Side-chain changes in a nanobody directed at an FCB group transcriptional regulator

The binder covered a largely helical surface of its target, a predicted transcriptional regulator from the FCB group, extending from charged residues near the N terminus to a cluster of phenylalanines.

Target sequence: MKLSPTEEELMNHLWKLKKAFMKDLLEEYSDPKPAATTISTLLKRMQDKEFVAYTSKGKSREYYPLVSKENYFSKHMKGLIKNFFNDSPAQFASFFTKKAEFTEAELEELREIIDGKLNKKK

Starting nanobody, numbered sequentially like the target: QLQLVESGGGLVQAGGSMRLSCAASGSIIGYLMGWHRQAPGKQRELVAAIDDDGTFYDDSVKGRFTISRDNTKNTVYLQMNSLKVEDTAVYYCARAEFYLFSFYMYWGQGTQVTVSS

Initially, binder CDR3 lay against target K2, E8 and the helical stretch from K69 to L80. CDR1, CDR2 and framework residues covered target F84, F85 and F95. All structures and binding outcomes came from predictions of the interface, and none was measured. Every change was made in the binder and compared with the baseline, the best design up to that step.

Step 1. Changing Y to N at position 104 gave what was predicted to be a better binder. The tyrosine had rested against target K2, whereas the smaller amide formed a hydrogen bond with it, which may explain the gain. The change was kept.

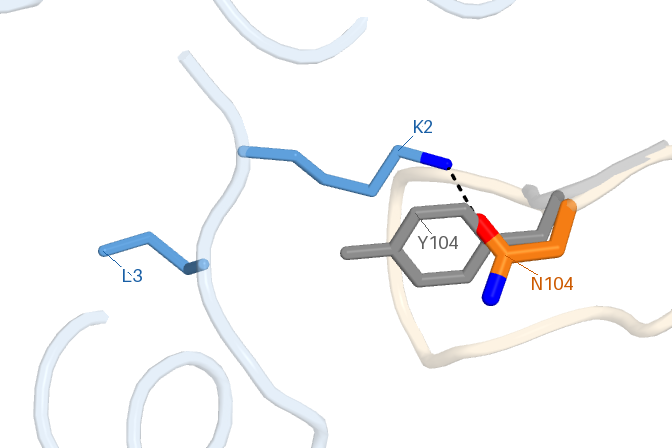
Y to N at position 104 beside target K2 and L3, with the old side chain gray, the new one orange and target residues blue. The close-ups each come from a single predicted structure, whose polar contacts are dashed; the description keeps to bonds found in a majority of the models.

Step 2. When F to Y at position 103 and M to L at position 105 were set against the baseline, the predicted advantage went to the variant. Y103 retained the ring's contacts and added hydrogen bonds to the backbone of target G79 and L80. L105 touched target N83 as well as F84. Binder D58 lost its hydrogen bond to target Q91. Both changes were kept, their separate contributions unknown.

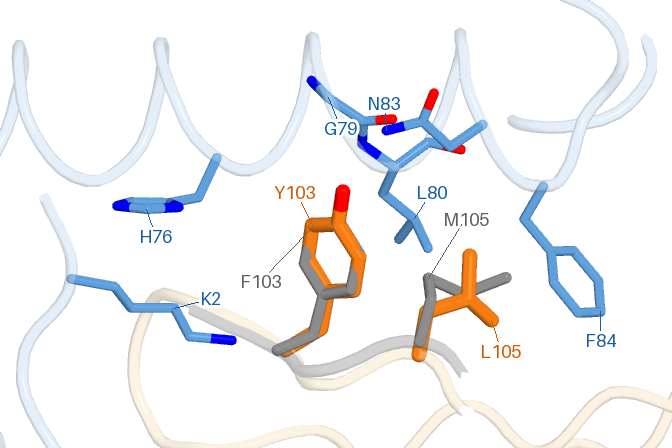
F to Y at position 103 and M to L at position 105, with target G79, L80, N83 and F84.

Step 3. Upon changing S to D at position 102, the complex was predicted to form far less readily. The serine had made hydrogen bonds to target E8 and Y72, and the variant could not be placed reliably. A carboxylate beside that glutamate was probably repelled. Serine stayed.

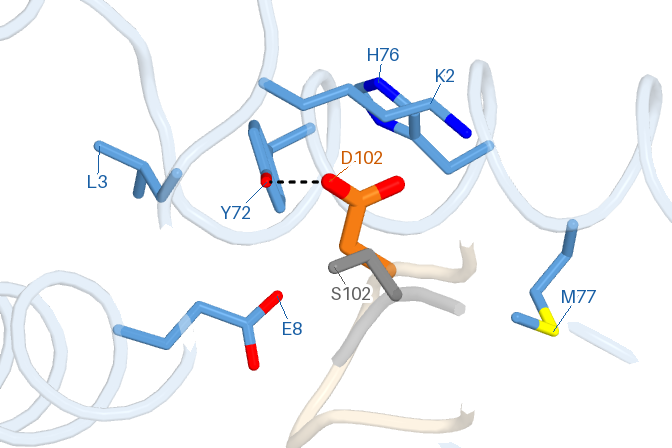
S to D at position 102, with target E8, Y72 and H76.

Step 4. With F to L at position 56 and A to V at position 96, binding was expected to improve. The phenylalanine had touched target Q91, while leucine also reached F85 and F95. Valine added target L80 to alanine's contact with F84, and binder D58 regained its hydrogen bond. Together the changes seemed to fit the hydrophobic patch more closely, and both entered the baseline.

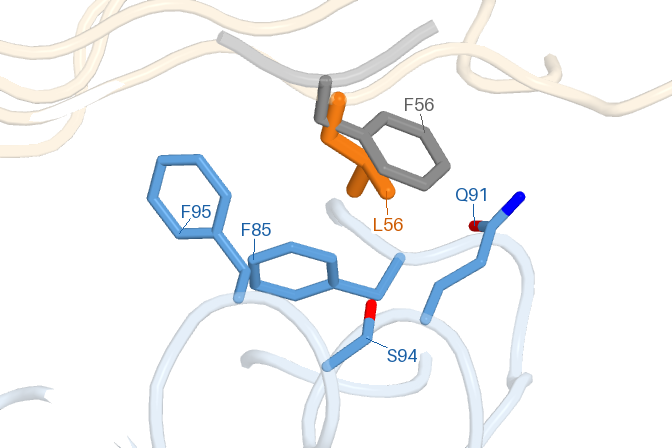
F to L at position 56, with target F85, Q91 and F95.

Step 5. Changing G to L at position 34 and F to Y at position 101 gave a much poorer predicted binder. Y101 gained a hydrogen bond to target N12 but stopped packing against E8 and E106. L34, like glycine, only grazed target F84, yet binder L32, L46 and A49 all lost that ring, suggesting disturbed packing. Neither change was kept.

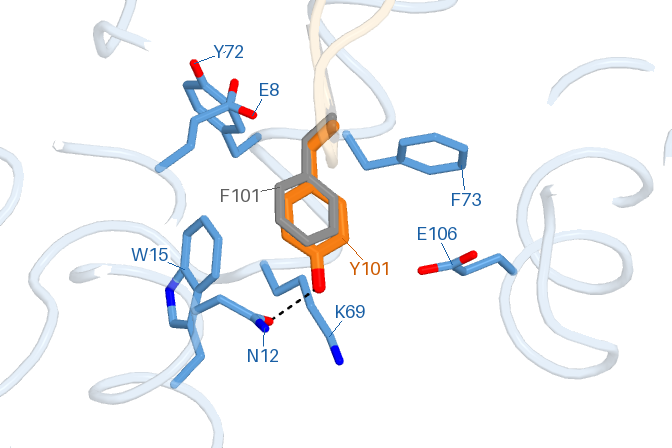
F to Y at position 101, with target E8, N12, W15 and Y72.

Step 6. Between the baseline and a variant with T to I at position 55 and Y to V at position 103, prediction favored the baseline. Position 55 hardly met the target in either form. V103 still touched target L80 but gave up packing on H76 and G79, along with the hydrogen bonds to G79 and L80, a plausible cost of removing the phenol ring. Both changes were dropped.

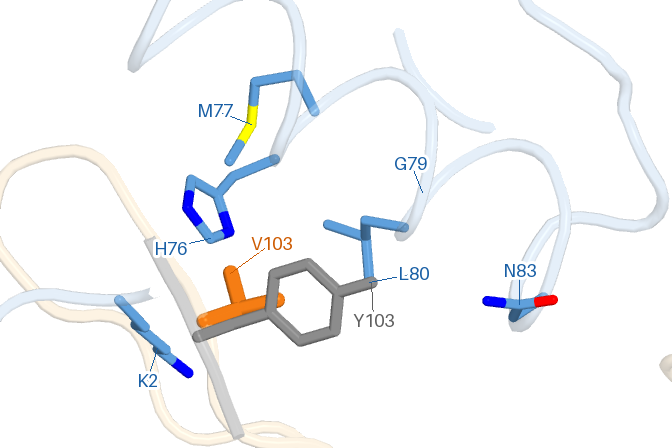
Y to V at position 103, with target H76, G79 and L80.

Step 7. After changing G to L at position 54 and L to H at position 105, the modelled complex formed less readily. L54 reached target K98 and K99, where glycine had only brushed F95. H105 touched target F84 as well as N83, while binder A94 lost contact with that phenylalanine. These contacts did not clearly explain the decline, and the baseline stood.

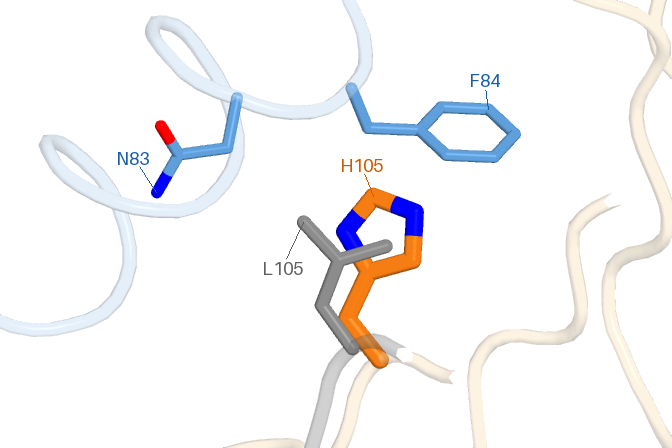
L to H at position 105, with target N83 and F84.

Step 8. With V to D at position 96 and F to R at position 101, binding was expected to be severely compromised. No dependable pose emerged. V96 had lain against target L80 and F84, and F101 against a group including target W15, Y72 and F73. Charge was probably costly in one or both of these largely nonpolar sites. The pair was discarded.

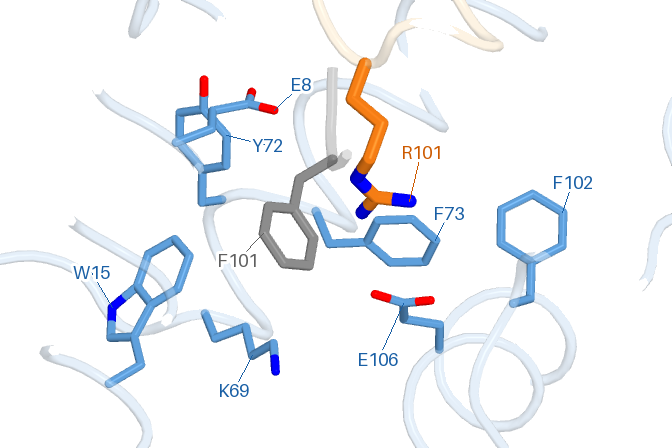
F to R at position 101, laid onto the baseline pose, with target W15, K69, Y72 and F73.

Step 9. The change of L to P at position 56 produced a far worse binder in the prediction. Proline kept none of leucine's contacts with target F85, Q91 and F95, and binder L46 lost its hold on target F85 and N86. Besides removing hydrophobic surface, proline may have distorted the backbone. Leucine remained.

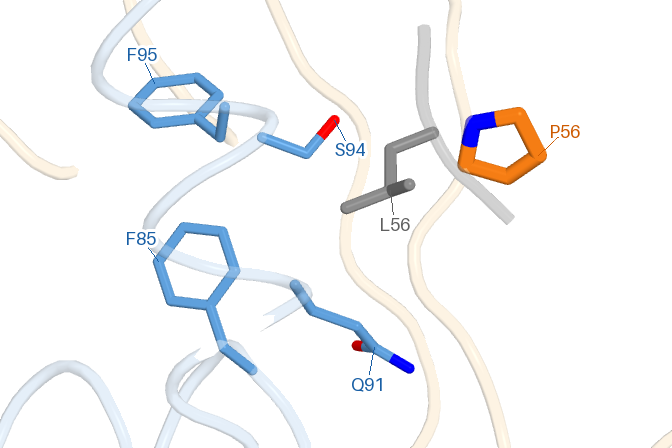
L to P at position 56, with target F85, Q91 and F95.

Step 10. Comparing L to E at position 32 and D to V at position 51 with the baseline gave the baseline a large predicted advantage. The variant had no reliable placement. L32 had contacted target F84, F85 and F95, and D51 had formed a salt bridge with target K99. A charge among those rings, the missing ion pair, or both could account for the result. Neither change was retained.

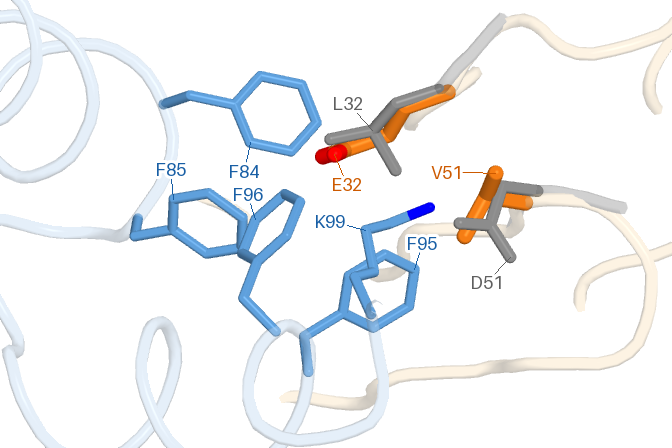
L to E at position 32 and D to V at position 51, laid onto the baseline pose, with target F84, F85, F95 and K99.

Step 11. Upon changing G to R at position 54 and Y to L at position 99, the complex was predicted to form about as readily as before. R54 gained a hydrogen bond to the backbone of target S94 but approached the like charge of K98, and binder D51 lost its salt bridge. L99 preserved tyrosine's contacts with target P5 and E8. Gains and losses may have cancelled, and the baseline was unchanged.

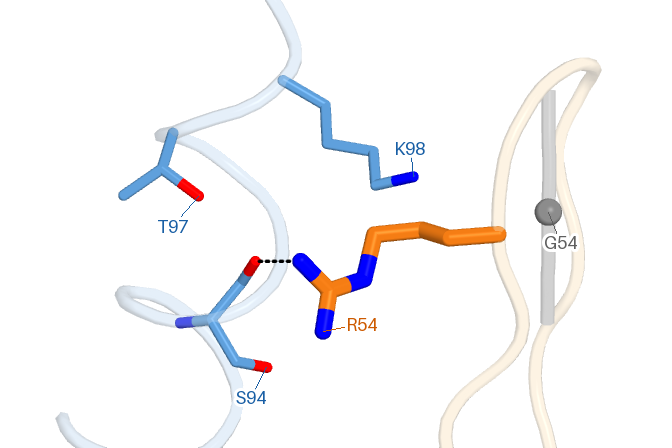
G to R at position 54, with target S94, T97 and K98.

Step 12. With L to W at position 32 and Y to N at position 103, binding was expected to suffer greatly. The bulky tryptophan reached target F92 and K99 but left F84. N103 bonded to the backbone of target H76 instead of G79 and L80, and packed only against L80. Either site may have fitted less well, and both changes were set aside.

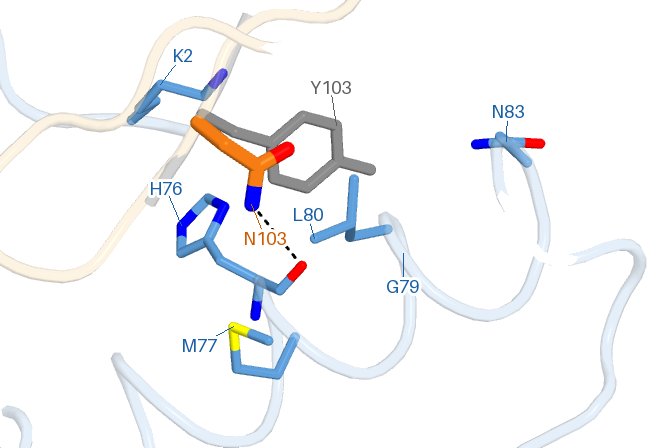
Y to N at position 103, with target H76, G79 and L80.

Step 13. Changing Y to G at position 99 and L to Q at position 100 yielded a weaker predicted binder. Their packing against target P5, E8 and E9 faded, and binder positions 100 to 102 all lost their backbone hydrogen bonds to target E8. The original side chains, which were retained, probably helped hold the loop around that glutamate.

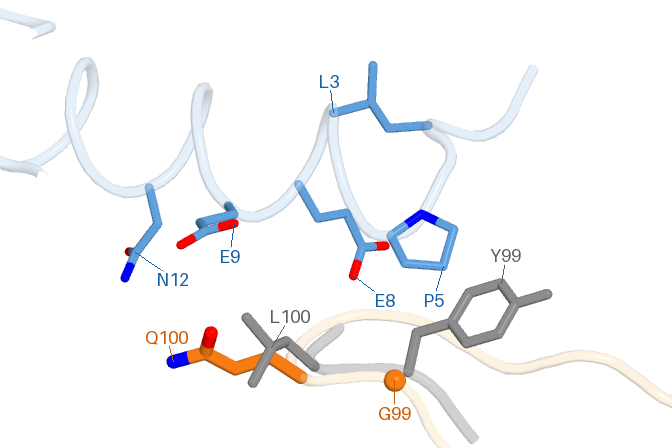
Y to G at position 99 and L to Q at position 100, with target P5, E8 and E9.

Step 14. When G to L at position 34 was weighed alone against the baseline, the predicted advantage lay heavily with the baseline. Glycine had grazed target F84, whereas leucine made no lasting contact, and binder L32, L46 and A49 again lost that ring. Glycine probably left the room it needed. This change, which was rejected, could by itself account for step 5, leaving the effect of Y101 unresolved.

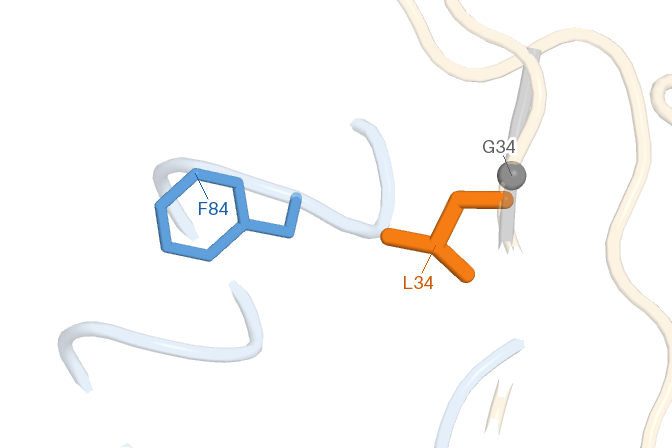
G to L at position 34, with target F84.

Step 15. After changing L to N at position 100 and S to Q at position 102, the modelled complex formed much less readily. Both amides bonded to target E8, but the backbone hydrogen bonds from these positions disappeared, as did packing on target E9 and Y72. Side-chain bonds apparently did not replace the close fit of the loop. Neither change was adopted.

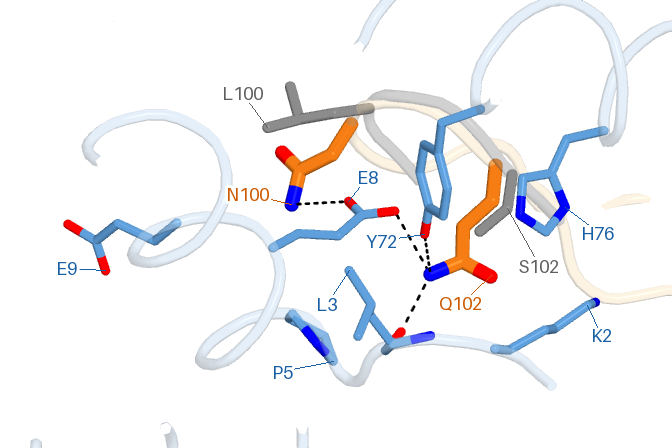
L to N at position 100 and S to Q at position 102, with target E8, E9, Y72 and H76.

Step 16. With V to Y at position 96, binding was expected to be badly compromised. Valine had fitted against target L80 and F84, whereas the variant could not be positioned with confidence. A site that accepted alanine and valine probably lacked space for a ring. Valine stayed.

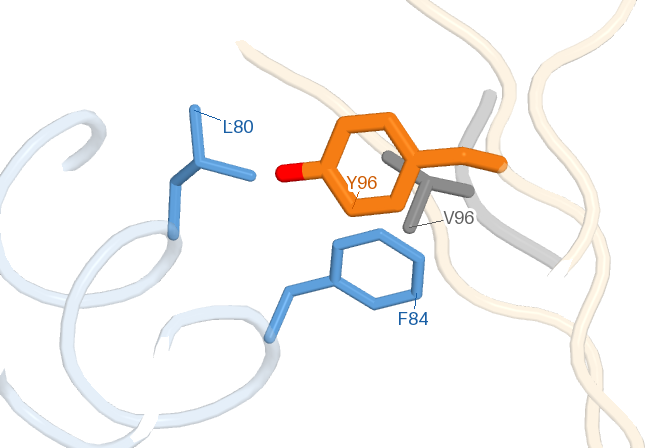
V to Y at position 96, with target L80 and F84.

The best design overall was that of step 4, which differed from the start at binder L56, V96, Y103, N104 and L105. It ranked far above the start in predicted binding, and its interface was modelled with confidence.

Final sequence: QLQLVESGGGLVQAGGSMRLSCAASGSIIGYLMGWHRQAPGKQRELVAAIDDDGTLYDDSVKGRFTISRDNTKNTVYLQMNSLKVEDTAVYYCARVEFYLFSYNLYWGQGTQVTVSS

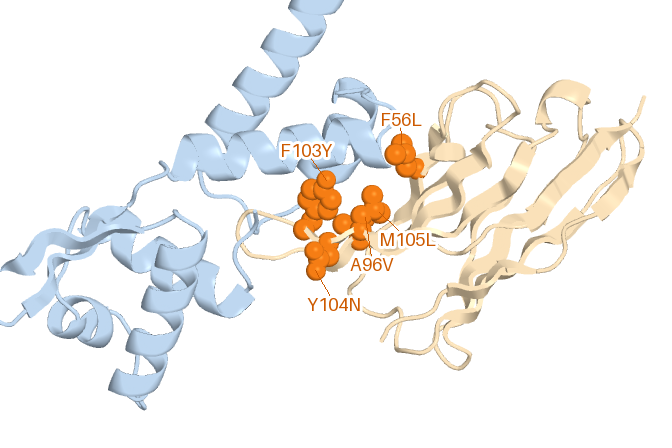
The final complex, with the target pale blue, the binder pale orange and side chains that differ from the start as orange spheres.

Over target L80, F84, F85 and F95, the predictions favored moderately sized hydrophobic side chains: binder L32, L56 and V96, alongside the unvaried H36, L46, A49 and F98, with G34 leaving space. Binder D51 paired with target K99 at the edge of this patch. Around target E8, they favored a loop presenting its backbone, with hydrophobic L100, aromatic F101 and small, uncharged S102. Binder Y103 supplied both a ring and a hydroxyl at target G79 and L80, binder N104 an amide at target K2, and binder L105 packing at target N83.

The predictions argued most directly against bulk at binder positions 34 and 96, proline at 56 and negative charge at 102. Less certainly, because the changes came in pairs, they also disfavored charge in the hydrophobic sites, loss of the ring at 103, and replacements that loosened the loop from target E8.